# Fitting a nanobody to a thioredoxin domain

How can a nanobody's loops grip a surface where greasy side chains lie among charged residues and exposed backbone? Burying the former is favorable, but polar groups stripped of water need new partners. That was the problem posed by this thioredoxin domain-containing protein from Pseudomonadota.

The target sequence, possibly a single domain: MDLTGLRDQPVLVYFWATWCPVCRLEQGSIESVANDYRVVAVAMQSGSPADVASYVHEHRLRVPVINDPGGAISAAWGVRATPTSFIIDRHGQIRFREVGYTSEIGLRLRLWLAGQ

The starting nanobody: QVQLVESGGGSVQAGGSLRLSCAASGRTLRLLYMAWFRQAPGKERENVAVINIIFGQIYYAESVKGRFTISRDNAKNTVYLQMNSLKPEDTAVYYCAALGSDYTGITDPDEYDYWGQGTQVTVSS

The predicted pose of the binder on its target:
Amino acid sequence: MDLTGLRDQPVLVYFWATWCPVCRLEQGSIESVANDYRVVAVAMQSGSPADVASYVHEHRLRVPVINDPGGAISAAWGVRATPTSFIIDRHGQIRFREVGYTSEIGLRLRLWLAGQ
Amino acid sequence: QVQLVESGGGSVQAGGSLRLSCAASGRTLRLLYMAWFRQAPGKERENVAVINIIFGQIYYAESVKGRFTISRDNAKNTVYLQMNSLKPEDTAVYYCAALGSDYTGITDPDEYDYWGQGTQVTVSS
Repeated sequence: MDLTGLRDQPVLVYFWATWCPVCRLEQGSIESVANDYRVVAVAMQSGSPADVASYVHEHRLRVPVINDPGGAISAAWGVRATPTSFIIDRHGQIRFREVGYTSEIGLRLRLWLAGQ
Repeated sequence: QVQLVESGGGSVQAGGSLRLSCAASGRTLRLLYMAWFRQAPGKERENVAVINIIFGQIYYAESVKGRFTISRDNAKNTVYLQMNSLKPEDTAVYYCAALGSDYTGITDPDEYDYWGQGTQVTVSS
């Protein structure tokens, strides 16, 4: 009934785009990580909310998505390329920043370290 | 499969205060936002406040800014609405809602996946 597990936890912030082929290859890994860790996927410059929702439905993307059509969020985070992954530790600090493809094992190891 | 349970509603005279609580349970790992909505008799359900439960960003409806405060207790998976300086026009059923993704906007009730049963707030003059 009550979830006692919503304490300070590491978070994967994953910057991606609908036009990013590496992001399509990584989708299965990101979804797998999202089963065990908090993941937020920021859709960079991927069009209207309807465009992003259509993509998510078509490709069955099963992670929480925030739309960043103008790039304001990505600019604030210094992101210029997709995919880019930030791993935020349980104290809210960026522990790891990875540009480009990162394997599921690589993401899980970083998230585990960030939770220590 | 998320369950939301509201509490804290009741009756109060104008100028008074109430604190609503919403406890979330079930598969909450993929939730991104929690929100309060309200529905007065004969009116459409309207957004009151929204909180991003990961980053803590907050939105308030203009009609409640400065009077209501949304907050989150990380340890209890619970969101609160502190309602001060209550007015008779705040009388409504208040609903807790939760959302996993933001495609069209965080204030549209039709976009929210999970809803509580509602709690009545009555403000008498």

Every structure and outcome here was computed, and none was measured. Numbering ran sequentially along each chain, without an antibody scheme. Each candidate was built from the current lead, initially the starting nanobody, and compared with it.

## 1. Leu29 to Tyr

In CDR1, Leu29 lay against target Asp36, Tyr37 and Arg38, with a backbone hydrogen bond to that arginine. Given tyrosine, the model expected diminished binding. No reliable pose emerged, perhaps because the ring was too bulky.

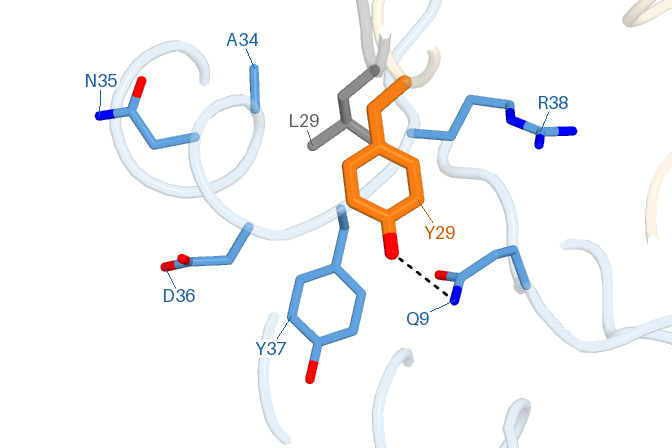
Leu29 to Tyr near target Asp36, Tyr37 and Arg38, with the old side chain gray, the new one orange and target residues blue. Dashes in these pictures mark polar contacts in a single prediction; the text counts only contacts that most of the models share.

## 2. Leu32 to Phe

Leu32, also in CDR1, touched target Val40, Pro64 and Ile66. Phenylalanine was predicted to make the binder less potent. Its placement was uncertain, but greasiness alone apparently did not satisfy this patch.

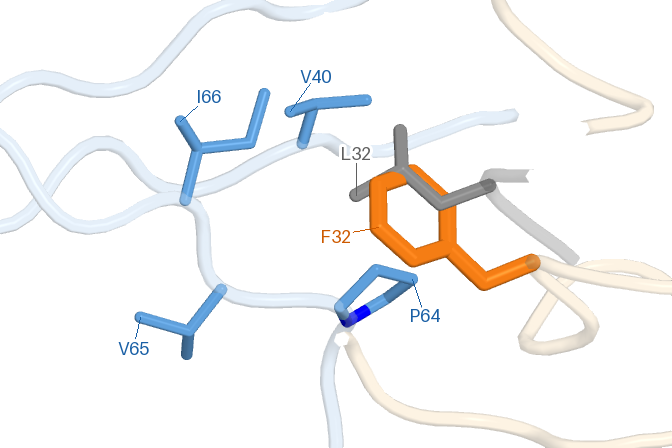
Leu32 to Phe beside target Val40, Pro64 and Ile66.

## 3. Ser101 to Ile and Asp102 to Ser

Both CDR3 residues hydrogen-bonded to the backbone of target Val65, which Ser101 also rested against. The pair's predicted affinity was compromised, and no dependable complex resulted. Losing the hydroxyl at 101 may have mattered, though either replacement could have been responsible.

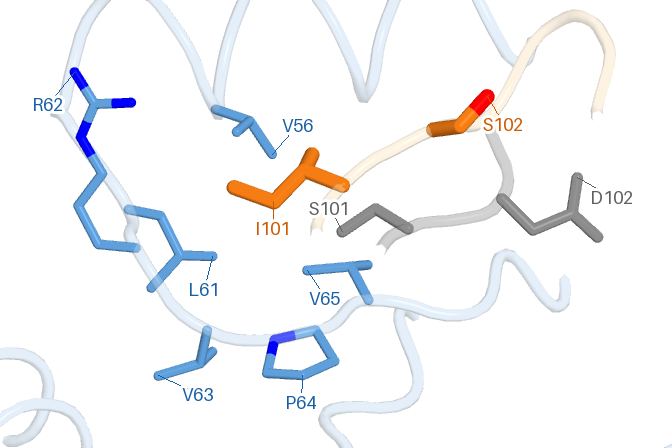
Ser101 to Ile and Asp102 to Ser near target Pro64 and Val65.

## 4. Leu29 to Arg and Ile53 to Ser

Leu29 contacted target Asp36 through Arg38, while Ile53 in CDR2 grazed that arginine. In the model, the replacements seemed to diminish affinity. Without a trustworthy pose, repulsion between the new arginine and the target's remained a guess.

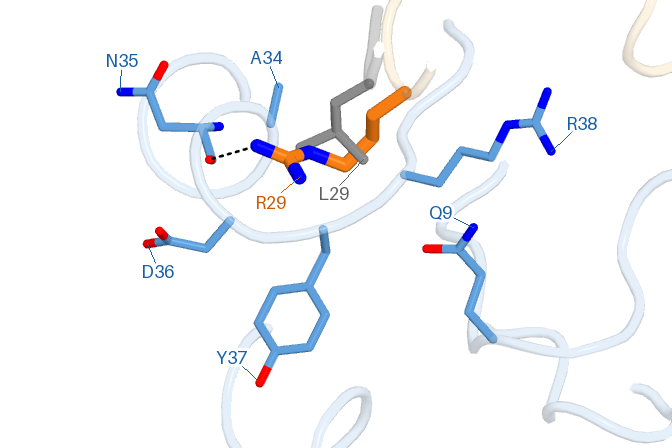
Leu29 to Arg beside target Asp36, Tyr37 and Arg38.

## 5. Leu31 to Ile and Tyr103 to Phe

Leu31 in CDR1 made a backbone hydrogen bond to target Arg38, and Tyr103 in CDR3 covered target Val52, Ala53, Val56 and Val65. After both replacements, predicted affinity was higher, and this candidate became the current lead.

All those contacts persisted, so they did not explain the gain. A ring without a hydroxyl might have suited the nonpolar patch better, but neither change was tested alone.

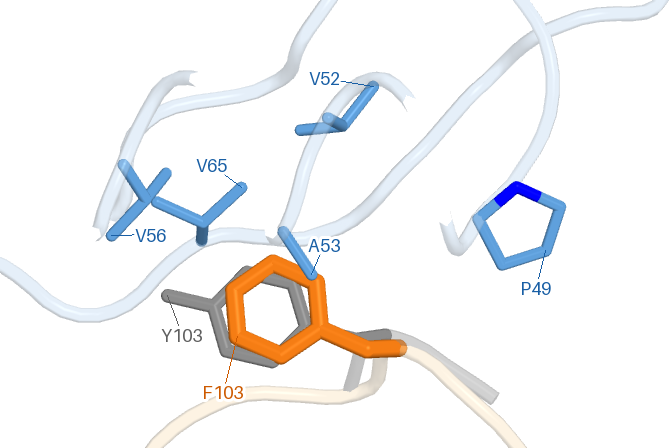
Tyr103 to Phe among target Val52, Ala53, Val56 and Val65.

## 6. Phe55 to Ile and Gly100 to Tyr

Phe55 in CDR2 nestled among target Met1, Val13, Val40, Ile66 and Trp77, while Gly100 in CDR3 brushed target Pro64 and Val65. Adding these replacements was expected to make binding much weaker. The binder could not be placed reliably, possibly through losing a broad ring at 55 or forcing one in at 100.

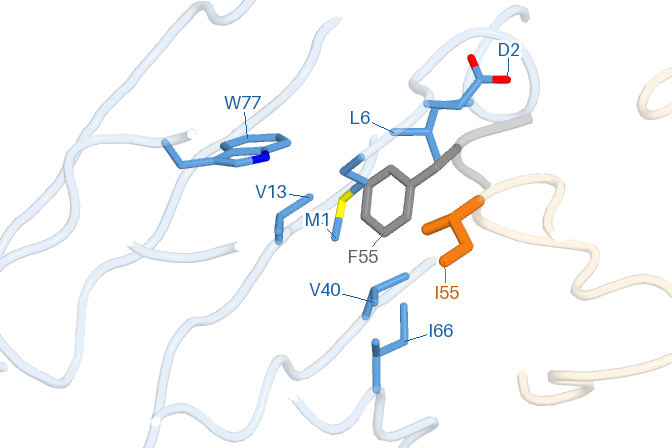
Phe55 to Ile near target Met1, Val13, Val40, Ile66 and Trp77.

## 7. Leu32 to Pro

In the current lead, Leu32 rested on target Pro64 and Ile66. Given proline, the model expected greatly diminished binding and offered no credible arrangement. Proline reaches less far and constrains the backbone, so it may have spoiled both packing and loop shape.

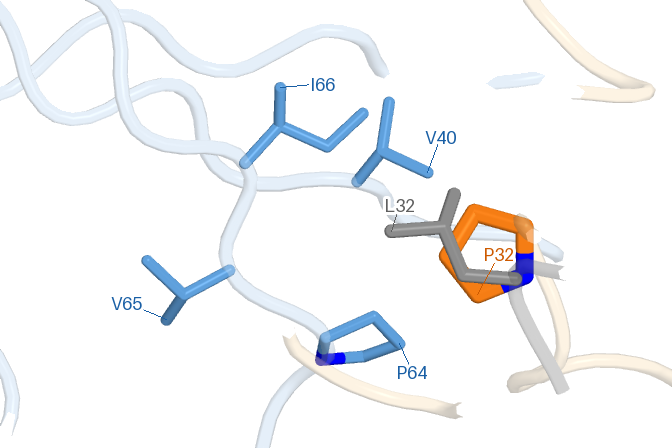
Leu32 to Pro beside target Pro64 and Ile66.

## 8. Gln57 to Tyr and Phe103 to Met

Gln57 in CDR2 skimmed target Met1 and Asp2, and Phe103 occupied the valine-rich patch. Together, the replacements rendered the binder less potent in the prediction.

Tyr57 scarcely reached target Met1, while Met103 kept target Val52, Ala53 and Val65 but lost Val56. A flexible chain plausibly covered less than a ring, although Tyr57 could have contributed.

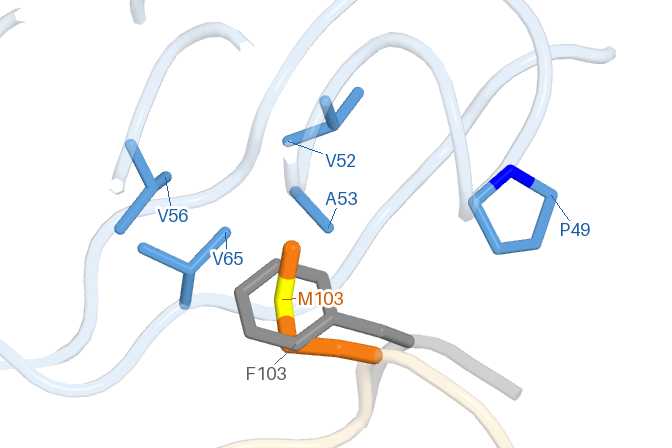
Phe103 to Met among target Val52, Ala53, Val56 and Val65.

## 9. Thr104 to Asp

Thr104 in CDR3 had no lasting contact with the target. With aspartate, computed affinity was essentially unaltered, and threonine stayed. The new side chain only grazed target Pro49, suggesting that its charge remained in water.

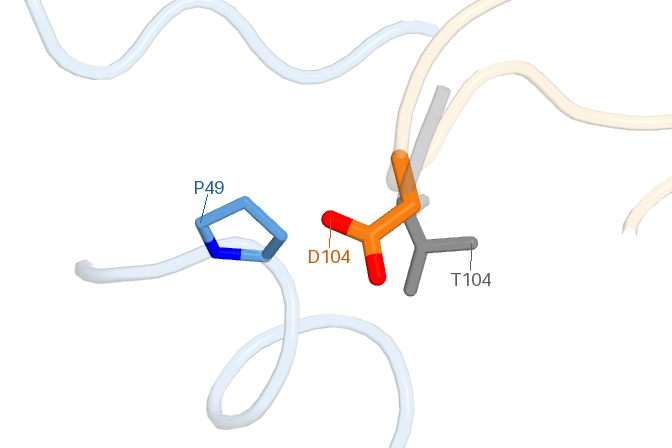
Thr104 to Asp near target Pro49.

## 10. Leu32 to Phe

This replacement returned in a lead carrying Ile31 and Phe103, where Leu32 touched target Pro64 and Ile66. It seemed to diminish predicted affinity sharply, again leaving the pose unresolved. Together with the proline result, this suggested that leucine's size and shape mattered.

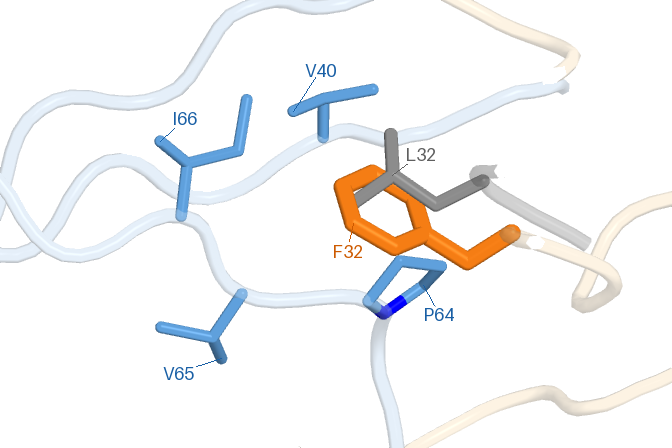
Leu32 to Phe near target Val40, Pro64 and Ile66.

## 11. Ser101 to Glu and Phe103 to Leu

Ser101 hydrogen-bonded to the backbone of target Val65, part of the patch beneath Phe103. After the replacements, modelled affinity was lower.

Leu103 retained all four of the ring's partners, but Glu101 lost the hydrogen bond and hardly met Val65. That loss was a plausible cause, though inseparable from the change at 103.

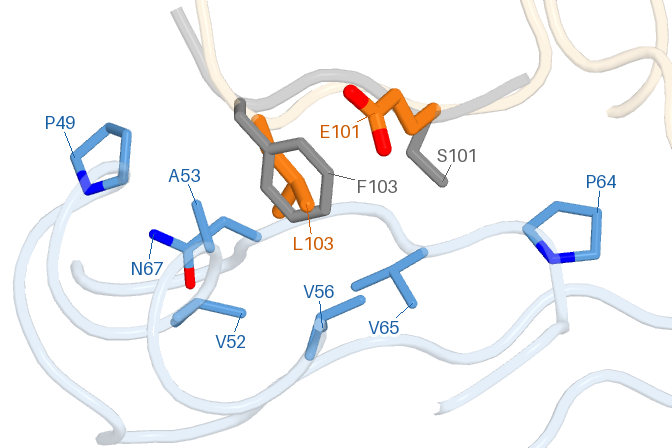
Ser101 to Glu and Phe103 to Leu near target Val52, Val56 and Val65.

## 12. Gly100 to Phe and Phe103 to Trp

Gly100 lightly touched target Pro64 and Val65, and Phe103 lay across the valine-rich patch. Enlarging both was expected to make binding far weaker. No convincing pose was found, and either rigid ring could have crowded the interface.

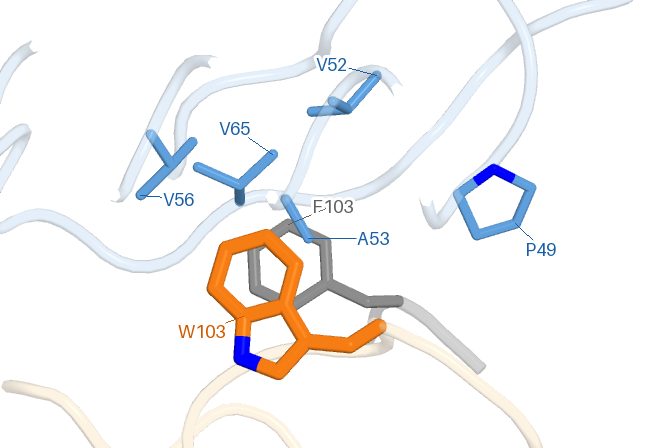
Phe103 to Trp among target Val52, Ala53, Val56 and Val65.

## 13. Asp102 to Ile

Asp102 paired with target Val65 through a hydrogen bond between backbones. Given isoleucine, the model expected diminished binding. The bond survived, so the contacts left this result unexplained.

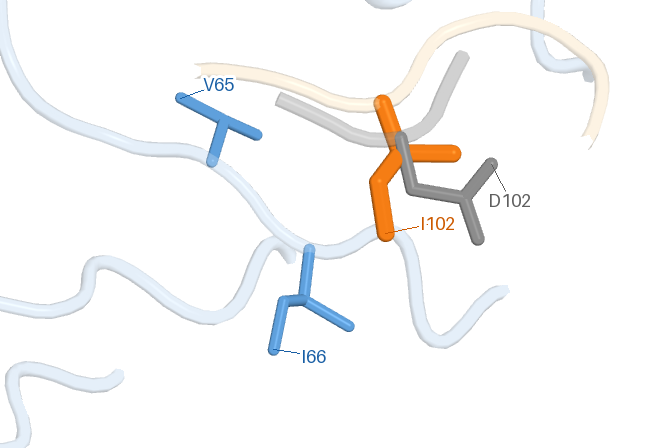
Asp102 to Ile beside target Val65 and Ile66.

## 14. Ile54 to Val and Phe55 to Tyr

In CDR2, Ile54 leaned on target Leu6 and Arg38, while Phe55 occupied the hydrophobic cluster around target Val13 and Val40. These small replacements were predicted to render the binder far less potent.

The binding geometry became uncertain. A shortened side chain at 54 or a hydroxyl buried at 55 might have been costly.

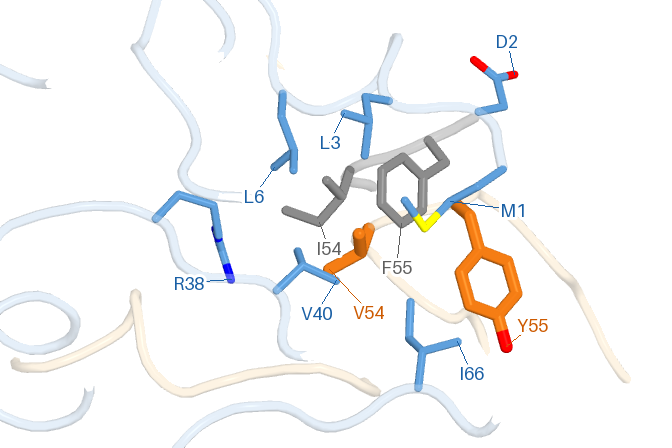
Ile54 to Val and Phe55 to Tyr near target Leu6, Arg38 and Val40.

## 15. Gly100 to Met

Lacking a side chain, Gly100 made only glancing contact with target Pro64 and Val65. With methionine, predicted affinity was improved, and the replacement was carried forward.

Met100 lay along target Arg62, Val63 and Pro64, probably filling unused space. Its flexibility may have helped, although the rings tried here had never been tested alone. Elsewhere, Leu29 gained a backbone hydrogen bond to target Arg38, while Phe55 lost contact with target Val13 and Asp102 lost its bond to target Val65.

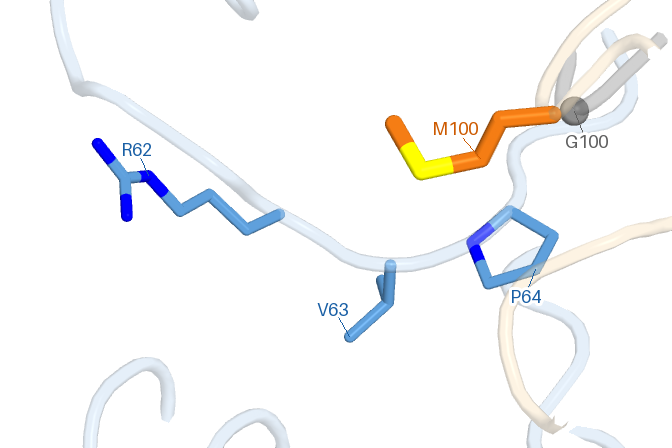
Gly100 to Met beside target Arg62, Val63 and Pro64.

## 16. Ser101 to Tyr

Ser101 still touched target Val65 and hydrogen-bonded to its backbone. Tyrosine seemed to enhance computed affinity, and it joined Met100 in the current lead.

Tyr101 packed against target Val56 and Val65 and hydrogen-bonded to the backbone of target Leu61. It probably benefited from combining a nonpolar surface with a hydrogen bond donor, which neither isoleucine nor glutamate could do. The backbones of Met100 and Asp102 also gained bonds to that of target Val65, and Asp102 met target Ile66, though Leu29 lost its bond to target Arg38.

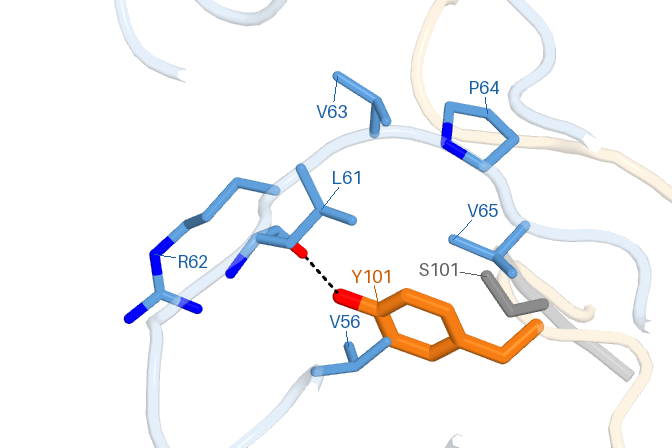
Ser101 to Tyr near target Val56, Leu61 and Val65.

## 17. Phe103 to Ala

Phe103 continued to cover target Val52, Ala53, Val56 and Val65. After replacement with alanine, predicted affinity was much lower, with no reliable pose. A methyl group presumably could not span the patch, and this single change gave the clearest evidence for a substantial side chain here.

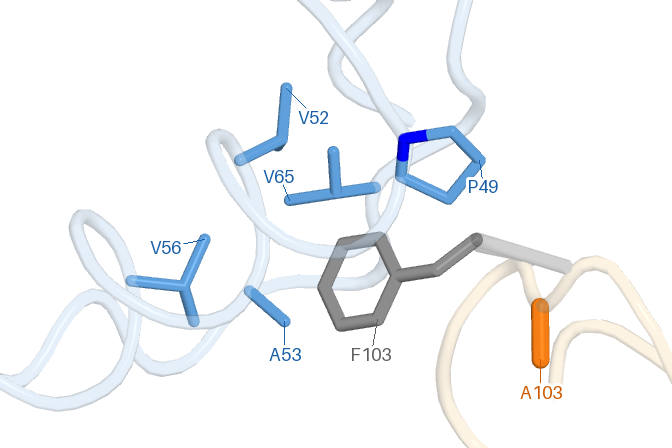
Phe103 to Ala among target Val52, Ala53, Val56 and Val65.

## 18. Ile53 to Arg and Phe103 to Tyr

Ile53 just reached target Arg38, and Phe103 sat on the valine-rich patch. Adding both replacements was expected to make binding far weaker.

The model could not settle on a complex. Because the starting nanobody had accommodated Tyr103, repulsion between Arg53 and target Arg38 was a reasonable suspect, but the restored hydroxyl could also have hurt.

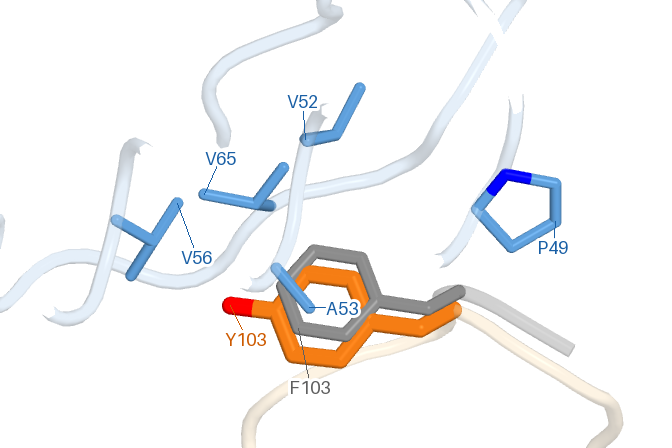
Phe103 to Tyr near target Val52, Ala53, Val56 and Val65.

## What the target wanted

The best design overall was candidate 16: QVQLVESGGGSVQAGGSLRLSCAASGRTLRILYMAWFRQAPGKERENVAVINIIFGQIYYAESVKGRFTISRDNAKNTVYLQMNSLKPEDTAVYYCAALMYDFTGITDPDEYDYWGQGTQVTVSS

It carried Leu31 to Ile, Gly100 to Met, Ser101 to Tyr and Tyr103 to Phe. Its predicted binding was far better than the starting nanobody's, with moderate confidence in the interface.

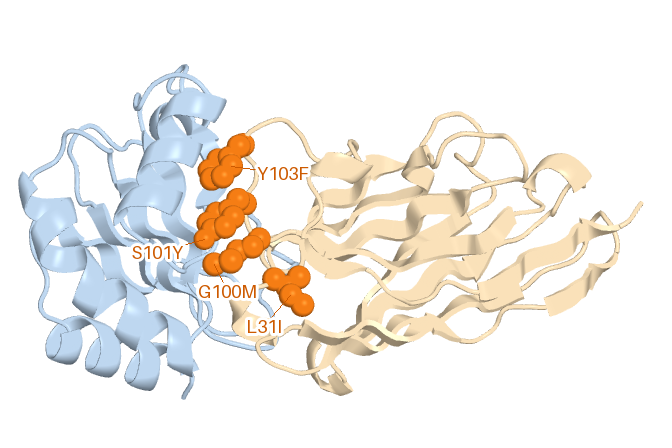
The final complex, with the target pale blue, the binder pale orange and side chains that differ from the start as orange spheres.

The predictions favored a CDR3 that paired its backbone with the target strand at Val65 while covering the nonpolar surface nearby. That meant flexible methionine at 100, tyrosine's ring and hydroxyl at 101, aspartate over isoleucine at 102, and phenylalanine at 103. Position 104 tolerated a negative charge.

In the other loops, they favored keeping hydrophobic Leu29, Leu32, Ile54 and Phe55, along with the backbone hydrogen bond from position 31 to target Arg38. They argued against tyrosine at 29, phenylalanine or proline at 32, and alanine at 103. Less certainly, since the evidence came from paired replacements, they also discouraged new arginines near target Arg38, aromatic rings at 100, and hydroxyls on the rings at 55 and 103.